# Reading a binder interface on an invasion associated locus B family protein

A phenylalanine ring, displayed on a loop amid small and polar neighbours, is the most distinctive feature of this site. It belongs to the target, an invasion associated locus B family protein from Alphaproteobacteria. The binder is a 79-residue miniprotein. Structures and outcomes alike are computed, likely perhaps, but not verified by any measurement, and whether any of these designs really binds is unknown.

Target sequence: MMRSVFVAAGVAAAALTLSQPASGQDQPPDKWVMYCSSDGGRDCGAQATIDGNSLLGQFLVMRYSAAYKKISVVGDGQGVRASIQVDSNPFISTSICGQGICQFDEGKSAELLQQLRTGSQIQVQLELQGTMAGPFTQSLRGFDRELQRAIQAQRGG

Starting binder sequence: MEKVEVLRDASFNVKLEDGETVELFVRIDKEDGKAKVRILKMKGMKIISTYVFDVEDDFPNLSLEELLEKILELMEEAQ

Predicted complex (target, then binder):
């Protein structure tokens, strides 16, 4: 009976940590979705899981970070080179790959972003050690919308 | 040649028990008639780990909340 007198009024928001289900999202039909990450500072952007190499069980995530102004291709494998083509423009490639991620430098990312915002579709390709994943086709429908959502989230928070 | 039928793609921002915040990229597919879940765990610009589990055929139909709970259980058991 000792210590049984609890101040119930002090139990505020005890269930709120359990009610954060908004941390997860399905990929929408348009594929492109805003993300925000807080690891090492706020990083919001647009991303899509590309319907990738169904024969090998691989999938790719293509991501543009508004915070770092860089495009990345994240793969379920050790990529050595990633390439992106927007519509009929030339492929733009990067060999800056490590730890499952290929990154396009800021100049290449800016060129790609300019094409992505007005484009209709992309092809994404990832060279792996000993094989090739892609190219995979992905519609750009929704990319600019989700990018604008991400820019607002990056600024306002 | 075997084919993989993609059934669901999802992502999560997760605070793990050690306080670490990570991103999980999740694909549920069927390979040779067997349902699988594939998970990429990412922090910053690094893939920390990857997982593949065999799962029940109703796994693609879980709510996001149920899916995350099951994924975390699977990842915990694998460690």
């Amino acid at each position: 009976m000792m210590r049984s007198v609890f101040v119930a009024a002090g139990v505020a928001a005890a269930a709120l940590t359990l009610s954060q289900p908004a941390s997860g999202q399905d990929q929408p039909p348009d594929k492109w979705v805003m993300y925000c990450s807080s690891d090492g500072g706020r990083d919001c952007g647009a991303q899509a899981t590309i319907d990738g190499n169904s024969l090998l069980g691989q999938f790719l995530v293509m991501r543009y970070s508004a915070a770092y102004k860089k495009i990345s291709v994240v793969g379920d494998g050790q990529g050595v080179r990633a390439s992106i083509q927007v519509d009929s423009n030339p492929f733009i490639s990067t060999s800056i790959c490590g730890q499952g991620i290929c990154q396009f430098d800021e100049g290449k990312s800016a060129e790609l972003l300019q094409q992505l915002r007005t484009g209709s579709q992309i092809q994404v390709q990832l060279e792996l050690q000993g094989t090739m994943a892609g190219p995979f086709t992905q519609s750009l429908r929704g990319f600019d919308r989700e990018l604008q959502r991400a820019i607002q989230a990056q600024r306002g928070g | 040649m075997e084919k993989v039928e993609v059934l669901r793609d999802a992502s999560f921002n997760v605070k793990l028990e050690d306080g670490e915040t990570v991103e999980l990229f999740v694909r549920i597919d069927k390979e040779d008639g067997k349902a699988k879940v594939r998970i990429l765990k990412m922090k910053g610009m690094k893939i920390i780990s990857t997982y593949v589990f065999d799962v029940e055929d109703d796994f693609p139909n879980l709510s996001l909340e149920e899916l995350l709970e099951k994924i975390l259980e699977l990842m915990e058991e694998a460690q």

The ring is the target's Phe59. Around it lie the target's Arg63, a positive charge on a strand, and a greasy patch formed by Val74 and Ile101. At one edge, the target strand running through Ser23 and Gln25 offers its backbone for pairing.

The starting binder met these features with four strands and a helix. Its strand 1 paired with the target's edge strand, its Phe25 and Arg27 packed on Phe59, and its Met42 covered Val74 and Ile101. Each candidate below changed the best design so far and was compared with it.

## p.Asp9Gln/p.Leu64His

The binder's Asp9, on strand 1, paired through its backbone with the target's Gln27 and packed on Gln27 and Thr49, with the like-charged Asp51 nearby. Leu64, on the binder's helix, packed on the target's Gln25 and Asp26.

The double mutation was predicted to be severely damaging, and the best design so far stayed in place. The model gave no trustworthy placement for the new side chains, so the contacts cannot explain the loss or divide it between the two.

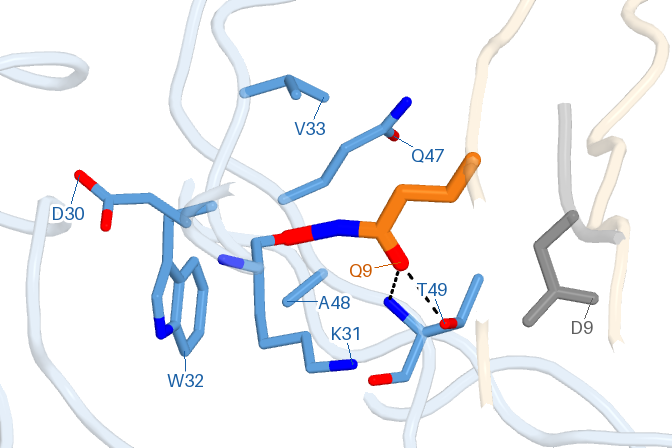
Close-up of p.Asp9Gln, with the old side chain gray, the new one orange and target residues Asp30, Lys31, Trp32, Val33, Gln47, Ala48 and Thr49 blue. Here and below, any dashes link polar atoms that lie close in one sampled model; the text counts only contacts that most of the models share.

## p.Glu23Lys/p.Phe25Ala

Both positions are on the binder's strand 2. Glu23 formed a salt bridge with the target's Arg63, and Phe25 packed on the target's Phe59 and Val61.

This candidate was far inferior by the score and was not carried forward. Its interface was not confidently modelled either. A plausible reason is that lysine brought a positive charge towards Arg63 while alanine gave up the ring, but the two effects cannot be separated.

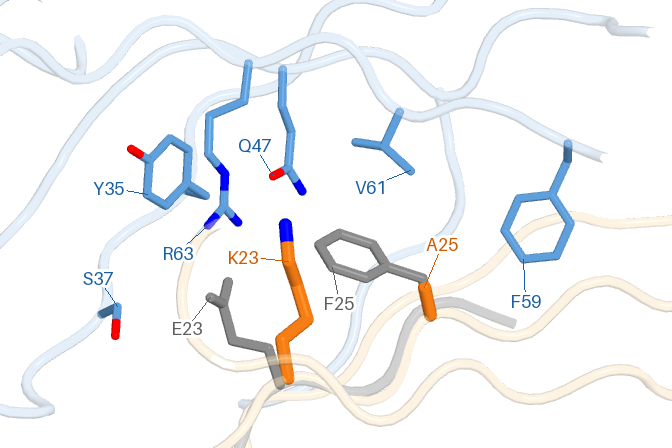
Close-up of p.Phe25Ala and p.Glu23Lys, laid onto the earlier design's pose, with target residues Tyr35, Ser37, Gln47, Phe59, Val61 and Arg63.

## p.Leu40Ile/p.Ile47Val

The binder's Leu40, on strand 3, packed on the target's Phe59 and Asp76. Ile47, on strand 4, packed on Val74, Gly75 and Gly100 and paired through its backbone with Gln99.

The pair was superior by the score, a plain gain, and became the best design so far. Ile40 kept its contacts and added Gly75. Val47 kept the backbone pairing and packed on Gln99 and Gly100, while the binder's Arg38 lost a hydrogen bond to the backbone of Gly57. These mixed changes do not clearly explain the gain, nor show which mutation mattered.

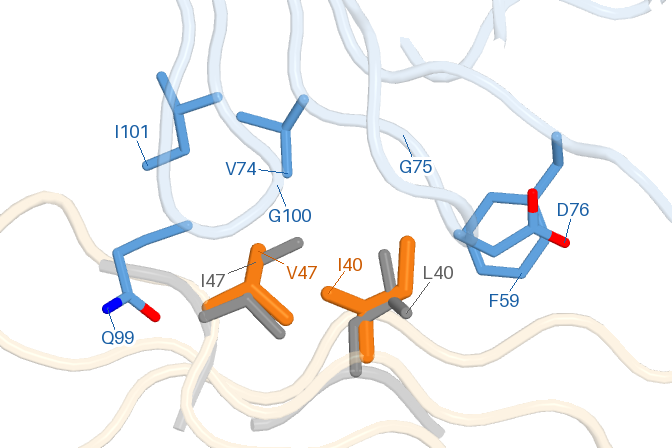
Close-up of p.Ile47Val and p.Leu40Ile with target residues Phe59, Val74, Gly75, Asp76, Gln99, Gly100 and Ile101.

## p.Arg8Asn

Arg8, on the binder's strand 1, held the target's Asp26 in a salt bridge.

Asparagine here was predicted to be damaging, so the mutation was dropped. Asn8 made no lasting contact with the target, and the binder shifted. Backbone pairing from the binder's Asp9 to Gln27 and from its Ser11 to Gln25 was also lost. Asparagine is shorter and uncharged, so it probably could not replace the salt bridge.

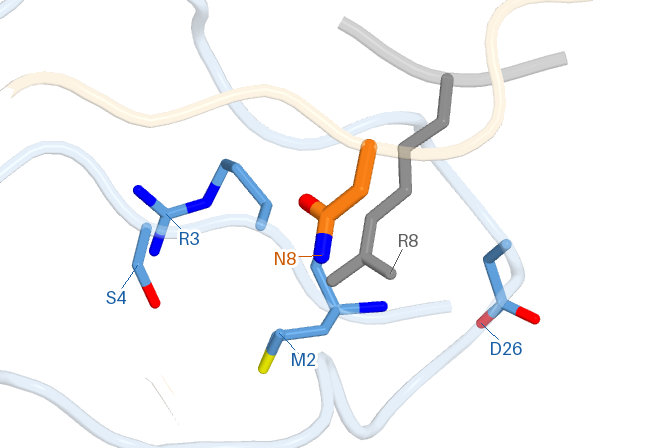
Close-up of p.Arg8Asn with target residues Met2, Arg3, Ser4 and Asp26.

## p.Arg38Leu/p.Met45Trp

In the best design so far, the binder's Arg38 packed on the target's Gly57, and Met45, in a loop, packed on Ile101.

The candidate was inferior by the score and was set aside. Leu38 moved onto Phe59, and Trp45 lay against Arg63, Ser65, Tyr68 and Ser72 instead of Ile101. The pose shifted, and the binder's Arg27 lost a hydrogen bond to the backbone of Gln58. Tryptophan's bulk may have prevented it from taking methionine's place, though the share owed to Leu38 is unknown.

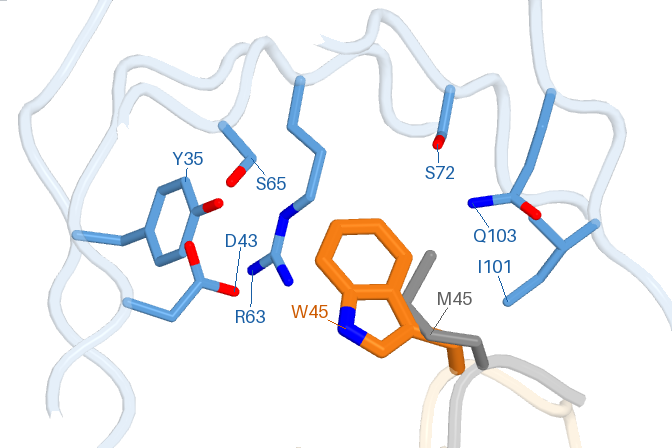
Close-up of p.Met45Trp with target residues Tyr35, Asp43, Arg63, Ser65, Ser72, Ile101 and Gln103.

## p.Glu23Gln

This mutation returned to the binder's Glu23 and its salt bridge with the target's Arg63, now without a second change.

It was predicted to be damaging, and the best design so far was unchanged. Gln23 still formed a hydrogen bond to Arg63, and the binder's Leu16 and Glu17 gained contacts with the target's Arg3 and Ser4. The likely cost was the negative charge: glutamine is nearly the same size but neutral.

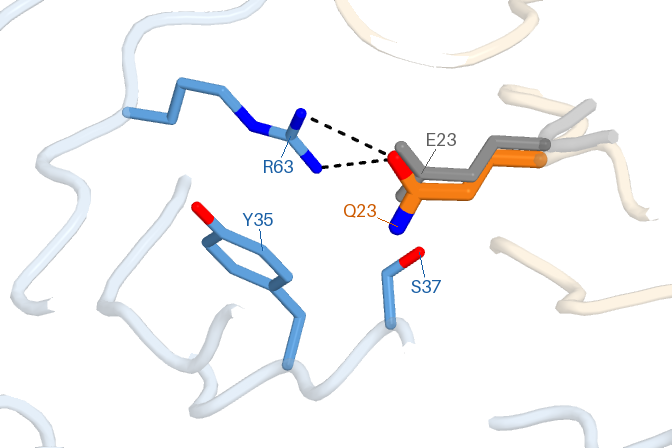
Close-up of p.Glu23Gln with target residues Tyr35, Ser37 and Arg63.

## p.Phe12Trp

The binder's Phe12, on strand 1, packed on the target's Gly24.

Tryptophan was predicted to be tolerated, with a score about equal to that of the best design so far, which was kept. Trp12 also packed on Gly24, although the pose shifted. One aromatic ring system had replaced another, which may be why little changed.

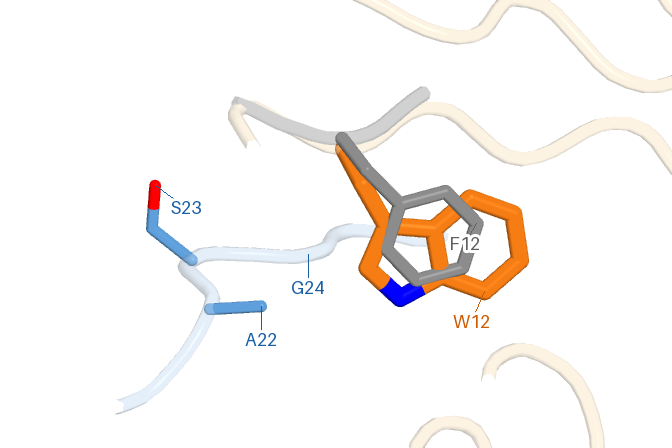
Close-up of p.Phe12Trp with target residues Ala22, Ser23 and Gly24.

## p.Leu64Ile

The binder's helical Leu64 packed on the target's Gln25 and Asp26.

Isoleucine was predicted to be tolerated, neither gaining nor losing appreciably, and was not adopted. Ile64 packed on Gly24 and Gln25, while the binder's Leu68 picked up the target's Val7. The two side chains are similar in size and equally greasy, a likely reason for the small effect.

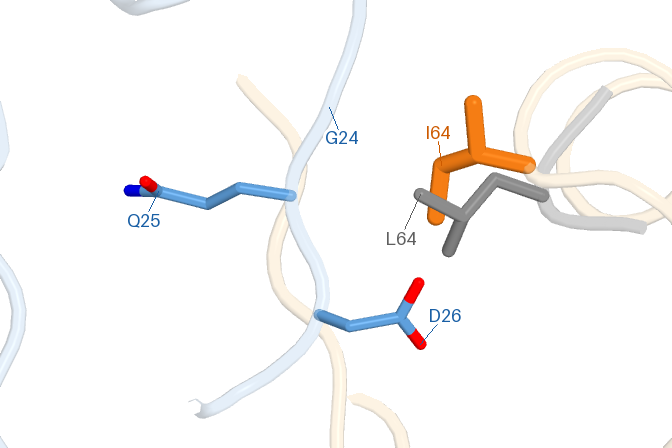
Close-up of p.Leu64Ile with target residues Gly24, Gln25 and Asp26.

## p.Phe12Ile/p.Val14Lys

The binder's Phe12 packed on the target's Gly24, and Val14, further along strand 1, made only light contact with Ala22.

Together the mutations were predicted to be tolerated, and the best design so far remained. Ile12 touched Ala22, Ser23 and Gly24 only lightly, whereas Lys14 packed on Ala22. The pose shifted, with contacts gained and lost elsewhere. Lysine's longer chain may have made up for some of the lost ring contact.

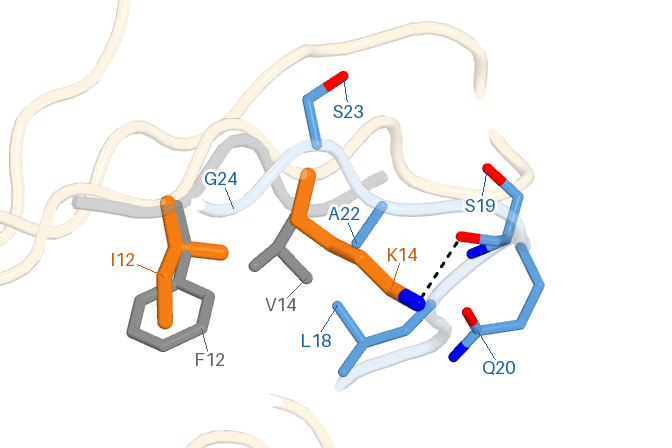
Close-up of p.Val14Lys and p.Phe12Ile, the old binder laid onto the new pose, with target residues Leu18, Ser19, Gln20, Ala22, Ser23 and Gly24.

## p.Arg38Lys

The binder's Arg38, on strand 3, packed on the target's Gly57.

Lysine scored about the same and was predicted to be tolerated, so the arginine was retained. Lys38 packed on Phe59 instead, in a shifted pose. The binder's Ser11 gained a hydrogen bond to Gln27, while its Arg27 lost the one to Gln58's backbone. Keeping a long, positively charged side chain probably limited the effect.

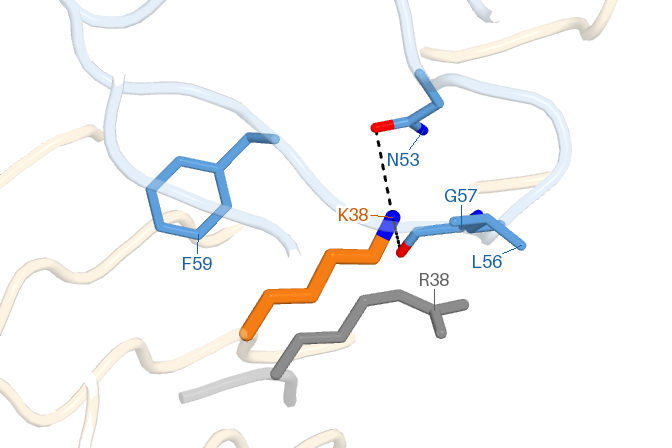
Close-up of p.Arg38Lys with target residues Asn53, Leu56, Gly57 and Phe59.

## p.Met45Phe

The binder's Met45 packed on the target's Ile101.

Phenylalanine alone was predicted to be tolerated, roughly level with the best design so far, and was not carried forward. Phe45 left Ile101 and packed on Tyr68 as the pose shifted. One nonpolar contact may simply have stood in for another.

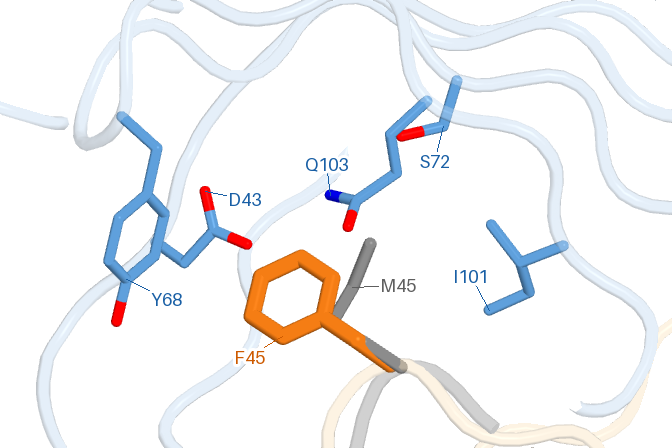
Close-up of p.Met45Phe with target residues Asp43, Tyr68, Ser72, Ile101 and Gln103.

## p.Glu23Ser

The same salt bridge, from the binder's Glu23 to the target's Arg63, was altered again.

Serine was inferior by the score, and glutamate stayed. Ser23 formed a hydrogen bond to Arg63, and the binder's Phe25 gained packing on Gln47. However, the pose shifted, and the binder's Met42 lost Ile101. As with glutamine, the missing negative charge is the likeliest cause.

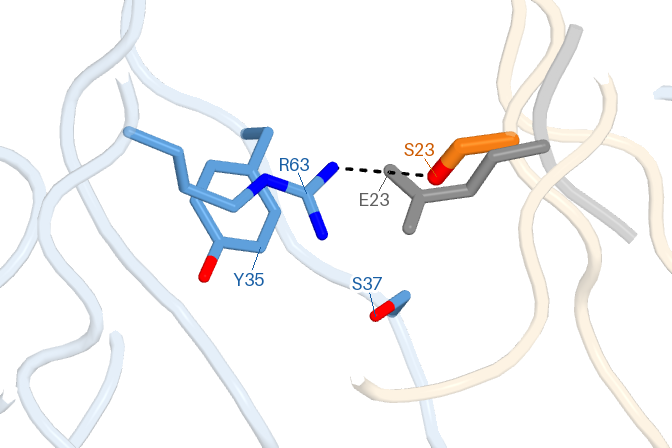
Close-up of p.Glu23Ser with target residues Tyr35, Ser37 and Arg63.

## p.Phe12Leu/p.Lys46Gln

The binder's Phe12 packed on the target's Gly24, and Lys46, on strand 4, packed on Gln99.

The pair was predicted to be severely damaging and was rejected. Leu12 made only slight contact with Ser23 and Gly24. Gln46 kept its packing on Gln99 and added a hydrogen bond, while the binder's Asn13 lost its bond to the backbone of Cys36. These changes look too modest to explain so large a drop, and neither mutation can be singled out.

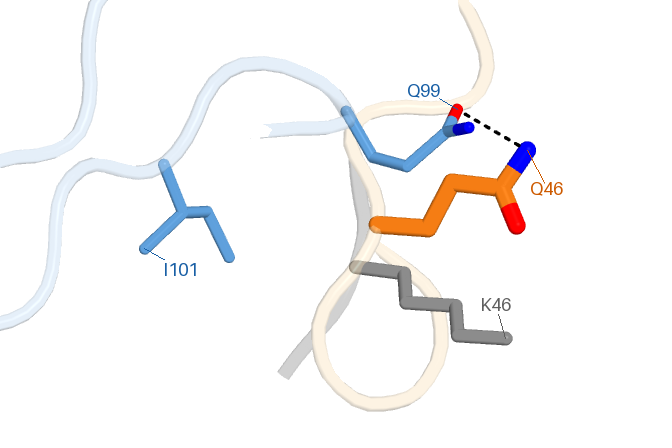
Close-up of p.Lys46Gln with target residues Gln99 and Ile101.

## p.Met42Lys

The binder's Met42, on strand 3, packed on the target's Val74 and Ile101, near Arg63.

Lysine was far superior by the score and became the best design so far. Lys42 still packed on both greasy residues, which its long hydrocarbon chain could allow, despite lying near the like-charged Arg63. The pose shifted: the binder's Val6 reached Pro29, Asp9 gained a hydrogen bond to Thr49, and Phe25 packed on Arg63. Some contacts of Arg27, Ile40 and Val47 were lost, and the contacts do not fully explain the size of the gain.

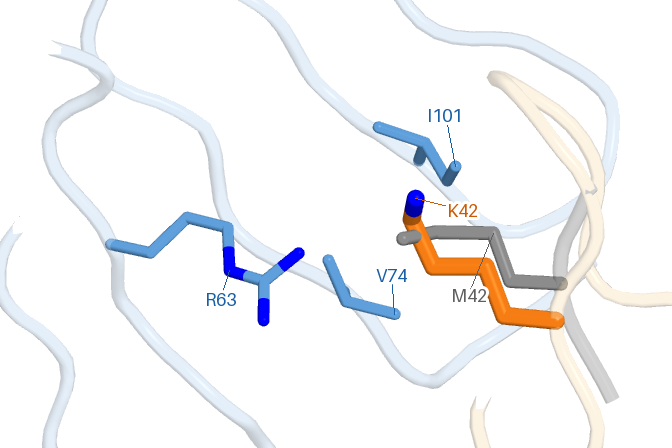
Close-up of p.Met42Lys with target residues Arg63, Val74 and Ile101.

## p.Met45Phe/p.Leu64Glu

With Lys42 in place, the binder's Met45 packed on the target's Ile101 and Gln103, and Leu64 on Gln25.

The double mutation was predicted to be damaging and was discarded. Phe45 made only light contacts, and Glu64 none that lasted. The binder's Asp9 gained a salt bridge with Lys31, but Arg8 lost its own with Asp26. Glutamate may have been unwelcome near the negative Asp26, though the pair leaves its share uncertain.

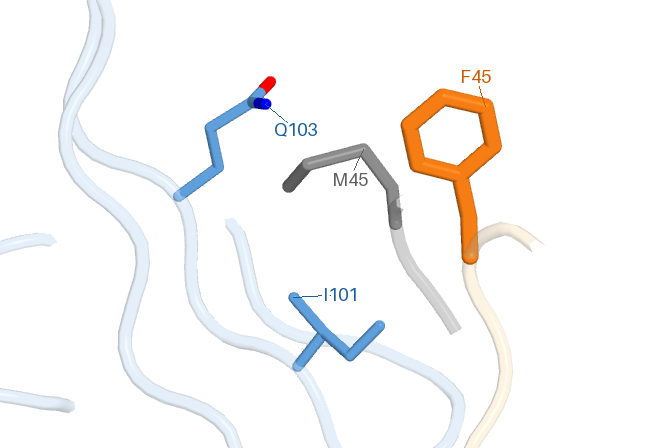
Close-up of p.Met45Phe with target residues Ile101 and Gln103.

## p.Ser49Lys/p.Leu64Lys

The binder's Ser49, on strand 4, had no lasting contact with the target, while Leu64 packed on Gln25.

This candidate was inferior by the score, leaving the best design so far unchanged. Lys49 still touched nothing steadily, and Lys64 packed on Gly24. The binder's Asp9 lost its hydrogen bond to Thr49, and Lys15 its backbone pairing with Pro21. A charged chain may suit the helix contact less well than leucine, but Lys49 cannot be excluded as a cause.

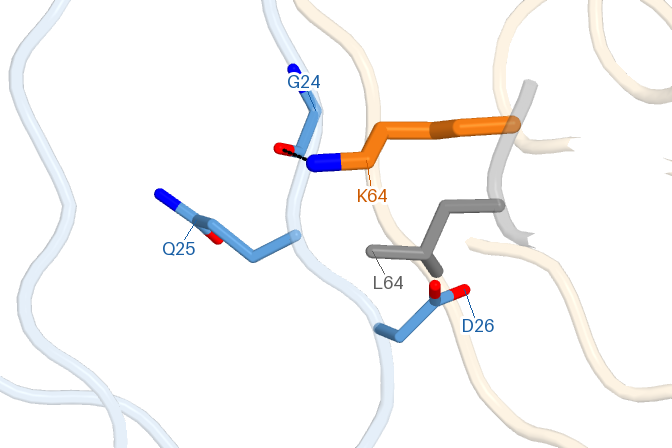
Close-up of p.Leu64Lys with target residues Gly24, Gln25 and Asp26.

## p.Met45Phe, with Lys42 present

Here the binder's Met45, packed on the target's Ile101 and Gln103, was changed alone.

The mutation was again predicted to be tolerated, with no clear change in score, and methionine was kept. Phe45 packed on Tyr68 and Gln103, while the binder's Lys15 lost its backbone pairing with Pro21. Another nonpolar side chain apparently served about as well.

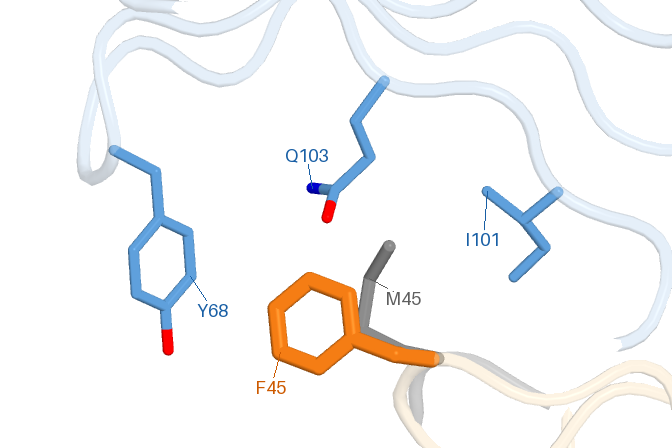
Close-up of p.Met45Phe with target residues Tyr68, Ile101 and Gln103.

## p.Glu2Leu/p.Met45Phe

The binder's Glu2, in a loop near the start of the chain, had no lasting contact with the target. Met45 packed on Ile101 and Gln103.

The pair was predicted to be damaging and was not kept. Leu2 still made no steady contact, Phe45 packed on Tyr68, and the binder's Asp9 lost its hydrogen bond to Thr49. Because Phe45 alone was tolerated, Leu2 is the likelier problem, but the contacts do not show why.

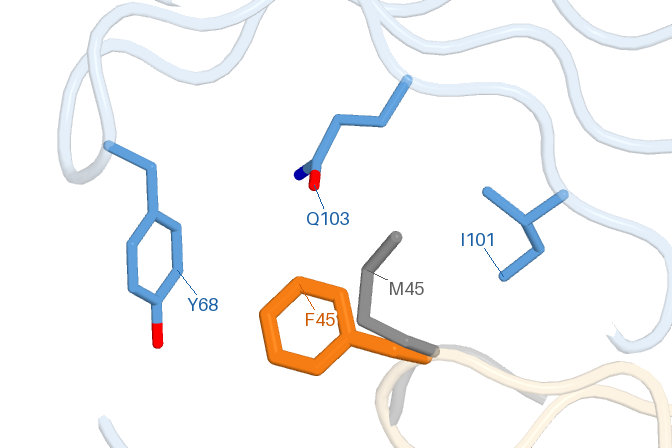
Close-up of p.Met45Phe with target residues Tyr68, Ile101 and Gln103.

## The best design overall

The overall best was the candidate with Lys42, which also carried Ile40 and Val47. It was far superior to the starting design by the score, and its interface was modelled with confidence.

Final binder sequence: MEKVEVLRDASFNVKLEDGETVELFVRIDKEDGKAKVRIIKKKGMKVISTYVFDVEDDFPNLSLEELLEKILELMEEAQ

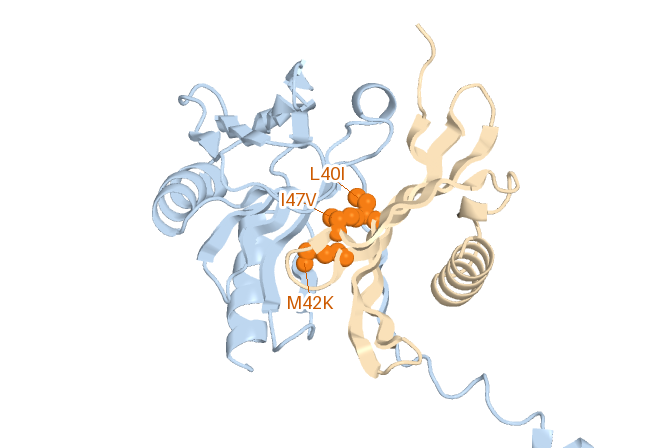
The whole final complex, with the target pale blue, the binder pale orange and the side chains that differ from the start shown as orange spheres.

## What this target wants from a binder

The predictions favor a negative side chain opposite the target's Arg63. Glutamate at binder position 23 outscored glutamine and serine even though both kept a hydrogen bond, and lysine appeared only in a far worse pair. They also favor a positive side chain opposite the target's Asp26: binder Arg8 filled that role, and asparagine did not.

Over the target's Val74 and Ile101, the predictions favor lysine at binder position 42, a long chain that can pack while carrying charge. Near Phe59, Ile40 belongs to a favorable pair with Val47, so credit is shared. Phe25 packs on the same ring, but its loss was tested only alongside Glu23Lys. At position 38, arginine or lysine is acceptable.

Leucine or isoleucine suits binder position 64. Histidine, glutamate and lysine there are best avoided, with some doubt, since each came with another mutation. Position 45 accepts methionine or phenylalanine, while tryptophan is suspect. Position 12 accepts phenylalanine or tryptophan, and isoleucine was tolerated beside Lys14. Leucine there, paired with Gln46, is a combination to avoid.

Finally, the predictions favor preserving the strand pairing along the target's Ser23, Gln25 and Gln27, and at Gln99. A new contact is not enough by itself: several candidates gained one and still scored worse.